The target was a DUF5615 domain-containing protein from an Acidimicrobiales bacterium.

Target sequence: MRWLLDEMLPRAAVDALNDRGHEAVSAVGIDMRGASDDTVYATAVEQSRIVVTEDEDDFERVLMQAFAAGGPVVPIVVVRKARFGRGGSMPYRLAEALDRWSVENPEPFVGAHYLRGAE

Starting binder sequence: MSRRLSKSEKLRLIAEAADKFERAFRRFMRIARESDSSEEIRRAYRRFIRAYRRYQSIVERVAAQ

Here is the predicted structure of the unmutated complex.
Amino acid sequence: MRWLLDEMLPRAAVDALNDRGHEAVSAVGIDMRGASDDTVYATAVEQSRIVVTEDEDDFERVLMQAFAAGGPVVPIVVVRKARFGRGGSMPYRLAEALDRWSVENPEPFVGAHYLRGAE
Amino acid sequence: MSRRLSKSEKLRLIAEAADKFERAFRRFMRIARESDSSEEIRRAYRRFIRAYRRYQSIVERVAAQ
């Protein structure tokens, strides 16, 4: 899948996703450090990328605003880093969970999805 | 619409439809966050999409006047 991970998520997770055959970028890696969630979402729409974020409230607003404007829209996957541990393995556990989610959701509806922890 | 709408009637129709779609969206988001049932989440999504499509239809009809 094509992904955009927001700046609060580790760059190592982007690398791990790409090692698994995805097309992932980080907001930091595309020179969007400090950019608003509105700008990050608009870039994801332009590049046809699924957004991965911890900031459910801001992206709920952004998603609603995109629908109200008539689209286009992309899916959002909400994650909580704490569910994947806090050590150096966290980025790899997150990438594994996103990879598994993509197999289970090959055509995700445009809206919000909540990523369950590793179980 | 059988007759031409005033500016205030146009604004009221859009605001009412927007309120309905926004409430359906927020309900969908809550269910998506809290439910373990894929069926419940999909049903909430379909209800949201129906309200959203009605909103779009109203906006388009008002813009055509």
């Amino acid at each position: 899948m094509r992904w955009l991970l927001d700046e609060m998520l580790p760059r190592a997770a982007v690398d791990a996703l790409n090692d698994r055959g995805h097309e992932a970028v980080s907001a930091v890696g595309i020179d969007m450090r400090g950019a608003s969630d509105d700008t990050v979402y608009a870039t994801a729409v332009e590049q046809s990328r699924i957004v991965v974020t911890e900031d459910e409230d801001d992206f709920e607003r952004v998603l609603m605003q995109a629908f109200a404007a008539g689209g286009p829209v992309v899916p959002i996957v909400v994650v909580r880093k704490a569910r994947f541990g806090r050590g150096g393995s966290m980025p790899y556990r997150l990438a594994e969970a996103l990879d598994r989610w993509s197999v289970e959701n090959p055509e995700p509806f445009v809206g919000a999805h909540y990523l369950r922890g590793a179980e | 619409m059988s007759r031409r709408l005033s500016k205030s009637e146009k604004l009221r129709l859009i605001a009412e439809a927007a309120d309905k779609f926004e409430r359906a969206f927020r309900r969908f988001m809550r269910i998506a966050r809290e439910s373990d049932s894929s069926e419940e989440i999909r049903r909430a999504y379909r209800r949201f999409i129906r309200a959203y499509r009605r909103y779009q239809s109203i906006v388009e009809r008002v813009a055509a006047q």

All structures and outcomes below were predicted by computation, and none was checked by experiment.

## Mutant 1

Changing the binder's methionine 29 to glutamine and phenylalanine 48 to tyrosine ranked far lower than the starting design. Met29, on helix 1, had rested against the target's Glu60 and Ala112, and Phe48, on helix 2, against its Phe67. Both mutations added polarity at greasy contacts, but the mutant could not be placed reliably and their effects could not be separated.

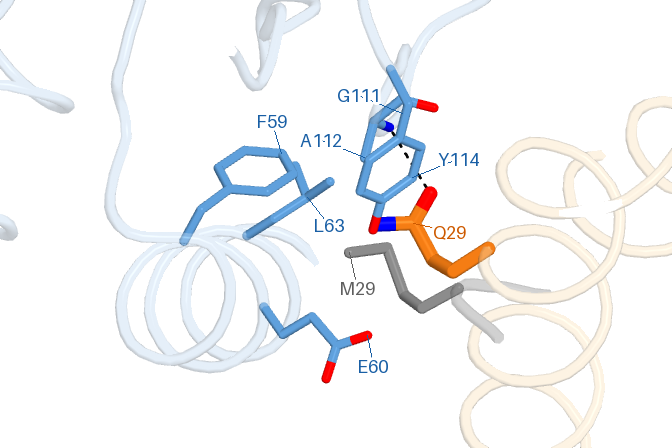
Methionine 29 to glutamine near the target's Glu60, Ala112 and Tyr114, with the old side chain gray, the new one orange and target residues blue. In every panel, a dashed line is a polar contact in that particular model; the discussion ignores those that don't recur across predictions.

## Mutant 2

Phenylalanine 48 to leucine, on its own, ranked lower. The binding mode became uncertain, so no new contacts could be read. Leucine is still hydrophobic, which suggested that the target's Phe67 favored the size or flat face of a ring.

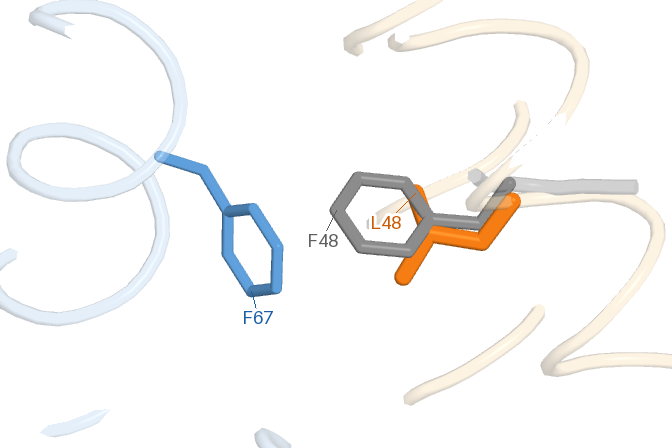
Phenylalanine 48 to leucine beside the target's Phe67.

## Mutant 3

With arginine 33 changed to asparagine and tyrosine 45 to leucine, the binder ranked far lower. On helix 1, Arg33 had lain against the target's Tyr114. On helix 2, Tyr45 had met the target's loop residues Phe109 and Val110, hydrogen bonding to the latter's backbone. The modelled complex was too uncertain to show which change mattered.

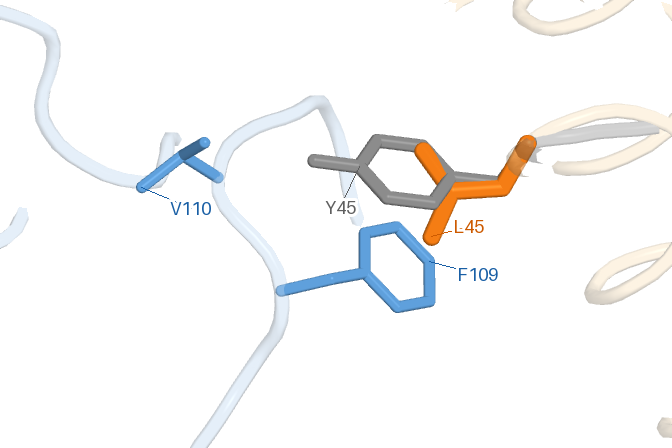
Tyrosine 45 to leucine near the target's Phe109 and Val110, with the mutant overlaid on the parent's pose.

## Mutant 4

Glutamate 34 to aspartate, together with tyrosine 52 to asparagine, ranked far higher, and both were carried into the new parent. Position 34, on helix 1, had no persistent target contact in either form. On helix 2, Asn52 kept tyrosine's contact with the target's Phe67 and the hydrogen bond to its backbone.

The binder's Ile49 now reached Phe67 too, its Gln56 bonded to that backbone, and its Phe28 met the target's Ala112. The smaller residue at 52 may have let helix 2 settle closer, although neither mutation was tested alone.

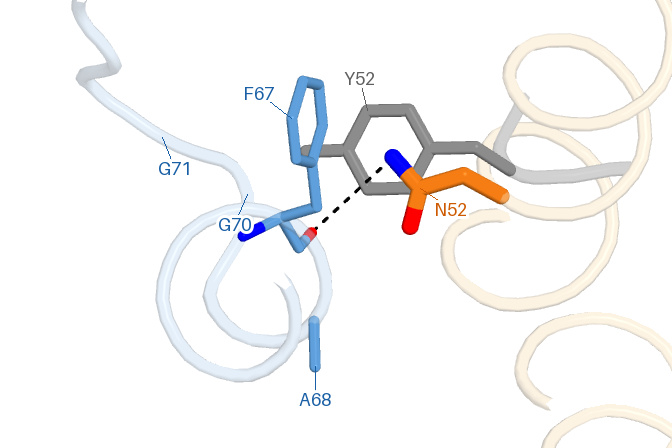
Tyrosine 52 to asparagine near the target's Phe67, Ala68, Gly70 and Gly71.

## Mutant 5

Asparagine 52 to methionine ranked far below the parent. Methionine still touched the target's Phe67 but lost the backbone hydrogen bond, and the binder's Gln56 lost one to the target's Ala68. This end of the target helix appeared to favor a hydrogen bond donor, which both tyrosine and asparagine had supplied.

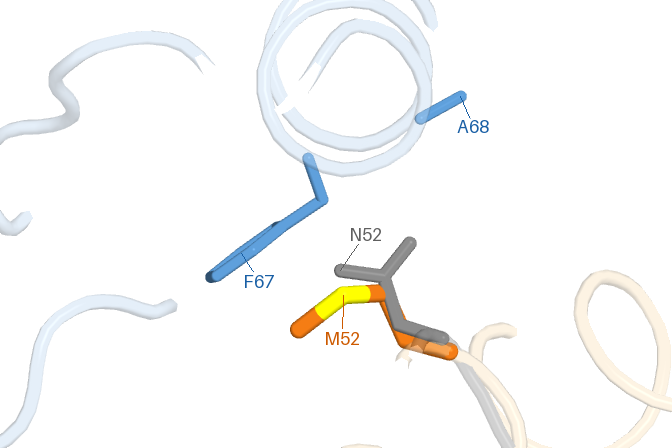
Asparagine 52 to methionine beside the target's Phe67 and Ala68.

## Mutant 6

Phenylalanine 28 to histidine, on helix 1, ranked about level with the parent and was not kept. Histidine stayed against the target's Phe109 and traded side-on contact with Ala112 for a hydrogen bond to its backbone. Meanwhile the binder's Asn52 lost its bond to the target's Phe67, possibly cancelling any gain.

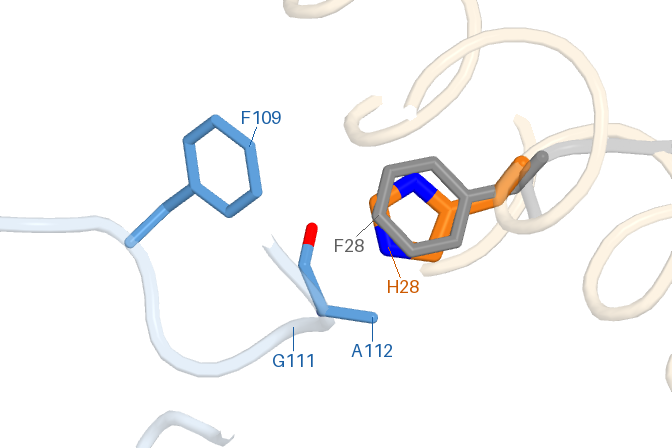
Phenylalanine 28 to histidine near the target's Phe109, Gly111 and Ala112.

## Mutant 7

Pairing phenylalanine 25 to valine with phenylalanine 48 to leucine ranked far lower. Phe25, on helix 1, had spanned Glu60, Leu63 and Met64 of the target helix, whereas valine reached only Met64. Leu48 just grazed the target's Phe67. Since leucine alone had caused a smaller drop, the loss of bulk at 25 probably added to it.

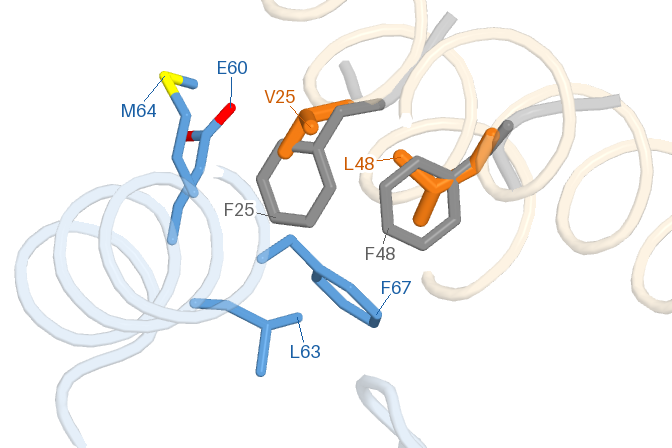
Phenylalanine 25 to valine and phenylalanine 48 to leucine beside the target's Glu60, Leu63, Met64 and Phe67.

## Mutant 8

Phenylalanine 48 to isoleucine plus isoleucine 49 to glutamate ranked far lower. Ile48 still met the target's Phe67, but Glu49 no longer did. The binder's Phe25 and Tyr45 picked up contact with that ring, while its Phe21 lost the target's Ala68. Removing a ring and putting a charge beside a hydrophobic patch could each have contributed.

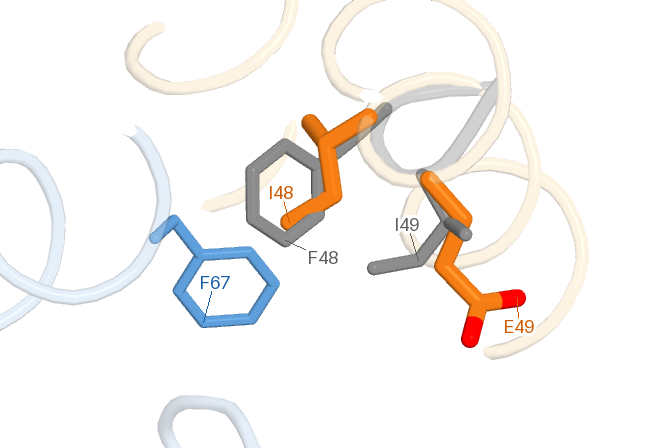
Phenylalanine 48 to isoleucine and isoleucine 49 to glutamate beside the target's Phe67.

## Mutant 9

Changing arginine 26 to glutamate and serine 35 to isoleucine ranked lower. Arg26, on helix 1, had only brushed the target's Glu60 and Met64, and its replacement brushed Glu60, where like charges may have repelled. In the binder's loop, Ile35 kept the backbone hydrogen bond to the target's Arg116. Neither effect was isolated.

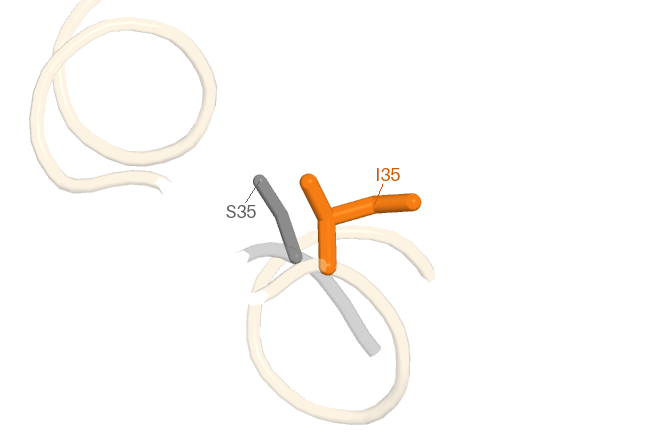
Serine 35 to isoleucine, with no target residue near enough to draw.

## Mutant 10

Tyrosine 45 to alanine ranked higher and became the parent. Alanine still touched the target's Phe109 but gave up Val110 and its backbone hydrogen bond. The binder's Phe21 also lost the target's Ala68, and its Ile49 lost Phe67. These losses did not explain the gain, though the large ring may have crowded the target loop.

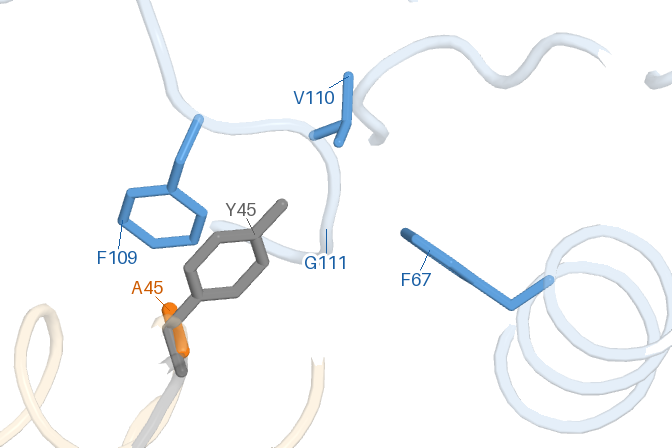
Tyrosine 45 to alanine near the target's Phe67, Phe109, Val110 and Gly111.

## Mutant 11

Phenylalanine 28 to histidine, now alongside Ala45, ranked higher and was carried forward. Histidine kept the contacts with the target's Phe109, Gly111 and Ala112 and added a hydrogen bond to the backbone of Ala112, a strand residue. The binder's Phe21 regained the target's Ala68 and its Phe48 reached Gly111, although its Arg33 lost a backbone bond to Arg116.

The same mutation had been neutral alongside Tyr45, so the polar ring may have needed the room that alanine left.

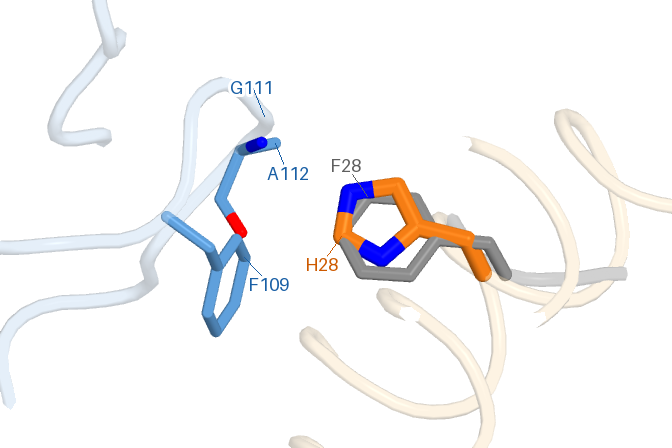
Phenylalanine 28 to histidine beside the target's Phe109, Gly111 and Ala112.

## Mutant 12

Alanine 45 to phenylalanine ranked lower. The ring covered more of the target loop, adding Val110 and Gly111 to Phe109, and new contacts appeared elsewhere. However, the binder's His28 no longer nestled against the target's Gly111 and Ala112, and its Phe48 lost Gly111. Bulk at 45 seemed to displace more useful neighbors.

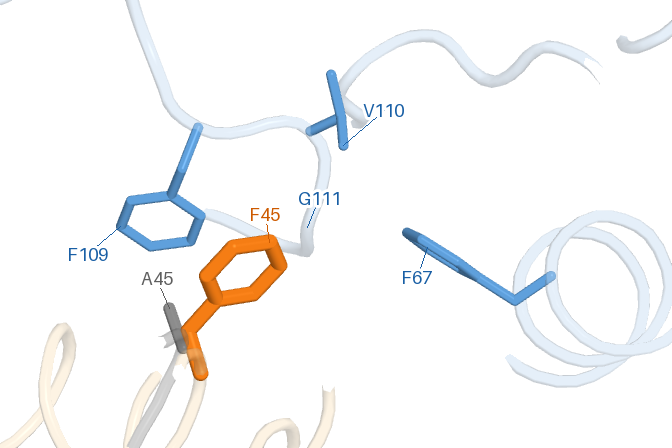
Alanine 45 to phenylalanine near the target's Phe67, Phe109, Val110 and Gly111.

## Mutant 13

Arginine 33 to tyrosine ranked far lower. Both side chains lay against the target's Tyr114, but only arginine formed a salt bridge with its Glu56. Losing that charge pair was the likeliest cause, though the binder's His28 also slipped off the target's Gly111.

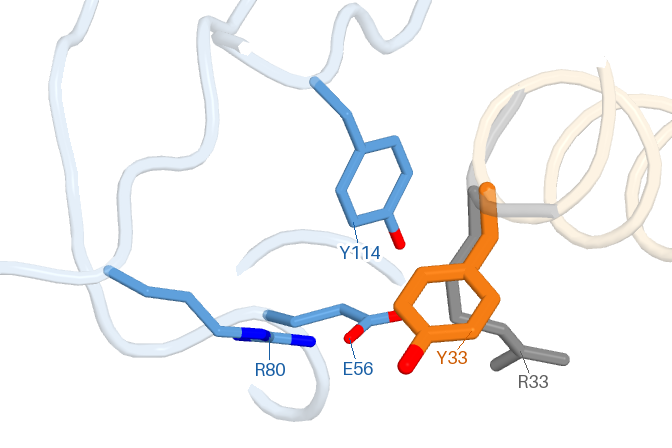
Arginine 33 to tyrosine near the target's Glu56, Arg80 and Tyr114.

## Mutant 14

Phenylalanine 21 to leucine, on helix 1, ranked below the parent. The ring had covered the target's Met64, Phe67 and Ala68, while leucine reached only Met64, and the binder's Phe48 lost the target's Gly111. Leucine was probably too small to span the patch.

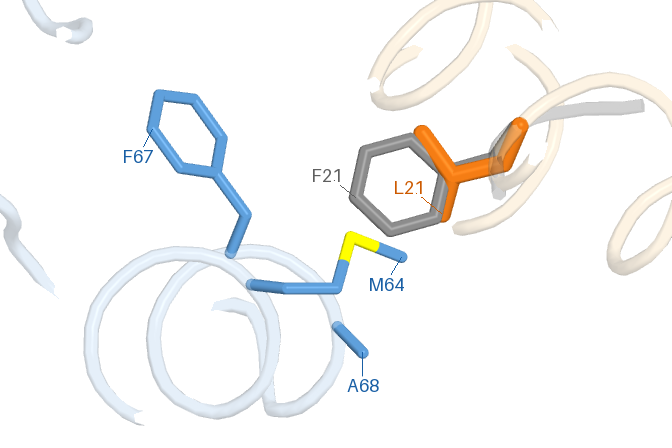
Phenylalanine 21 to leucine beside the target's Met64, Phe67 and Ala68.

## Mutant 15

Methionine 29 to isoleucine ranked about the same, so methionine stayed. Isoleucine kept contact with the target's Glu60 but not Ala112 or Tyr114, and the binder's Arg33 gained a backbone bond to the target's Arg116. Methionine's longer reach was apparently dispensable.

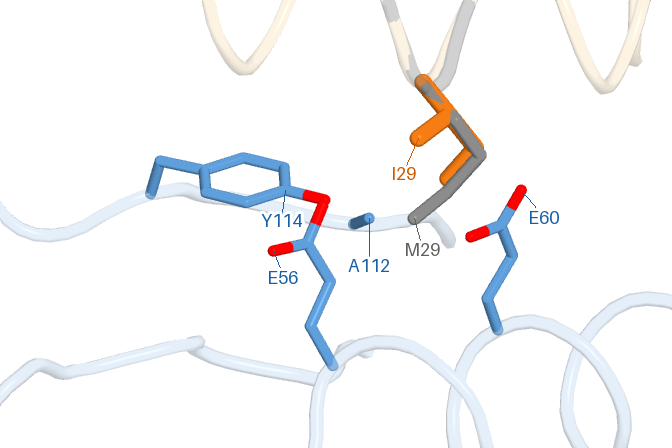
Methionine 29 to isoleucine near the target's Glu56, Glu60, Ala112 and Tyr114.

## Mutant 16

With phenylalanine 21 changed to aspartate, the binder ranked far lower. Aspartate scarcely reached the target's Met64 and left Phe67 and Ala68 altogether. The drop exceeded that for leucine, consistent with a short, charged side chain suiting this greasy surface even less.

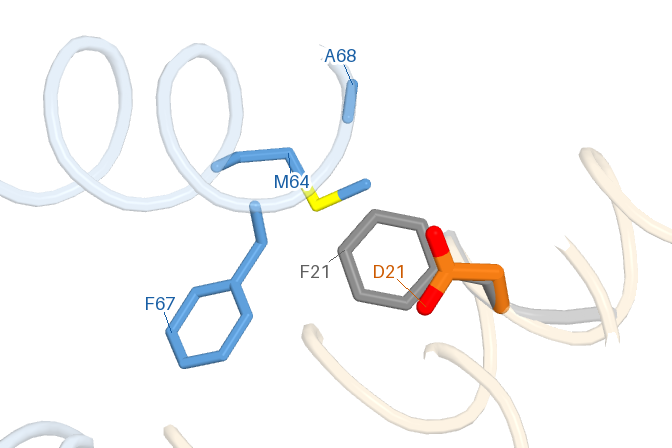
Phenylalanine 21 to aspartate beside the target's Met64, Phe67 and Ala68.

## Mutant 17

Arginine 3 to glutamate left the ranking about unchanged and was not adopted. Neither residue made lasting target contact from the binder's N-terminal loop, which probably explained why the charge reversal mattered so little.

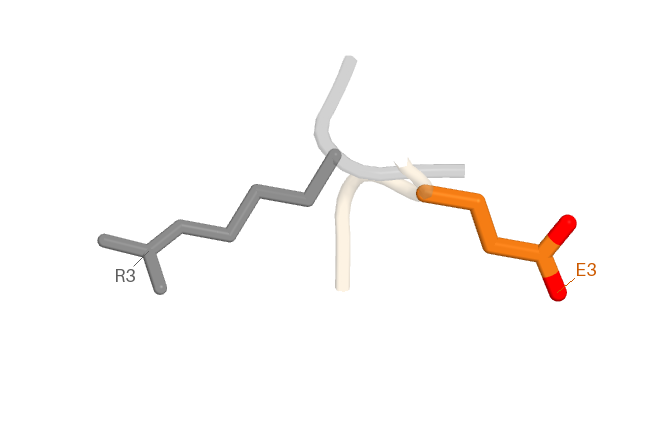
Arginine 3 to glutamate, with no target residue close enough to show.

## Mutant 18

Glutamate 22 to arginine, on helix 1, ranked on a par with the parent, which was retained. Both residues leaned on the target's Met64, suggesting that this contact relied on the side chain's hydrocarbon stem more than its charge.

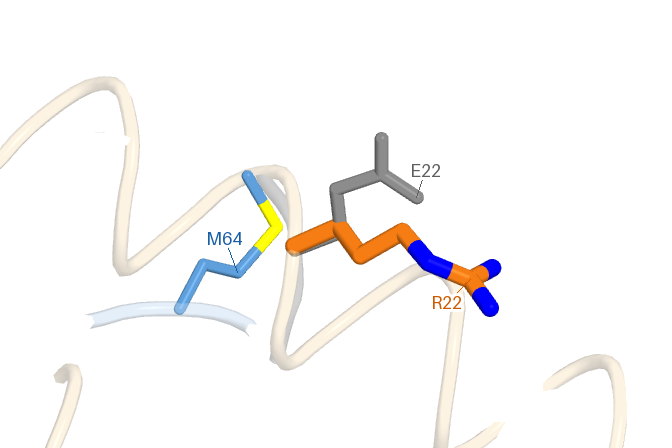
Glutamate 22 to arginine beside the target's Met64.

## Mutant 19

Serine 35 to leucine ranked lower. The backbone hydrogen bond to the target's Arg116 survived, and the binder's Ala32 and Arg33 added their own, but its His28 lost the target's Gly111. The contacts gave no clear explanation. As with isoleucine earlier, a bulky hydrophobic residue may have suited the loop less than serine.

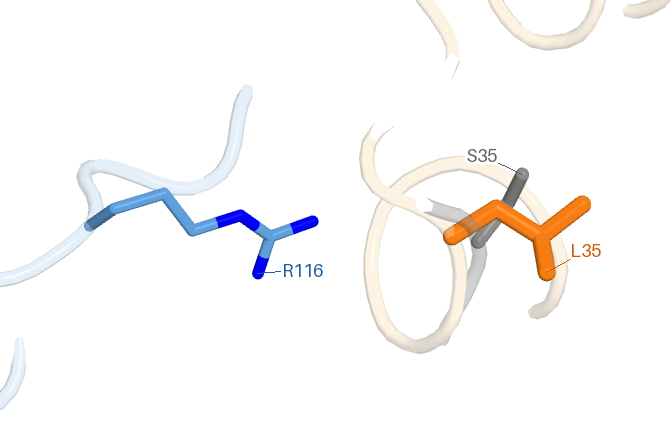
Serine 35 to leucine near the target's Arg116.

## Final design

Mutant 11 was the best overall, ranking far higher than the starting design with a confidently predicted interface. It carried glutamate 34 to aspartate, tyrosine 52 to asparagine, tyrosine 45 to alanine and phenylalanine 28 to histidine.

Final binder sequence: MSRRLSKSEKLRLIAEAADKFERAFRRHMRIARDSDSSEEIRRAARRFIRANRRYQSIVERVAAQ

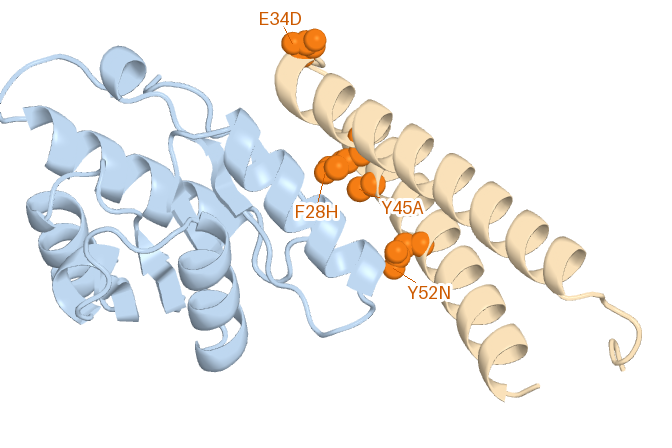
The whole final complex, with the target pale blue, the binder pale orange and side chains that differ from the start as orange spheres.

## What the predictions favored

Along the target helix from Glu60 to Ala68, the predictions favored phenylalanine at binder positions 21 and 48, and probably at 25, which was changed only in a pair. At the helix's end, they favored hydrogen bond donors facing the backbone of the target's Phe67 and Ala68, supplied by the binder's Asn52 and Gln56.

Against the target's Phe109 to Ala112, the preferred combination was a small alanine at binder position 45 and a histidine at 28 that could bond to the backbone. The binder's Arg33 suited the target's Glu56 and Tyr114, and serine was preferred in the loop at 35. Binder positions 3 and 22 tolerated charge reversal, and 29 accepted isoleucine.

The changes to avoid were smaller or charged replacements for the interface phenylalanines at 21, 25 and 48, a ring at 45, loss of the donor at 52 or the positive charge at 33, and hydrophobic bulk at 35. Extra contacts alone did not reliably raise a design's predicted rank.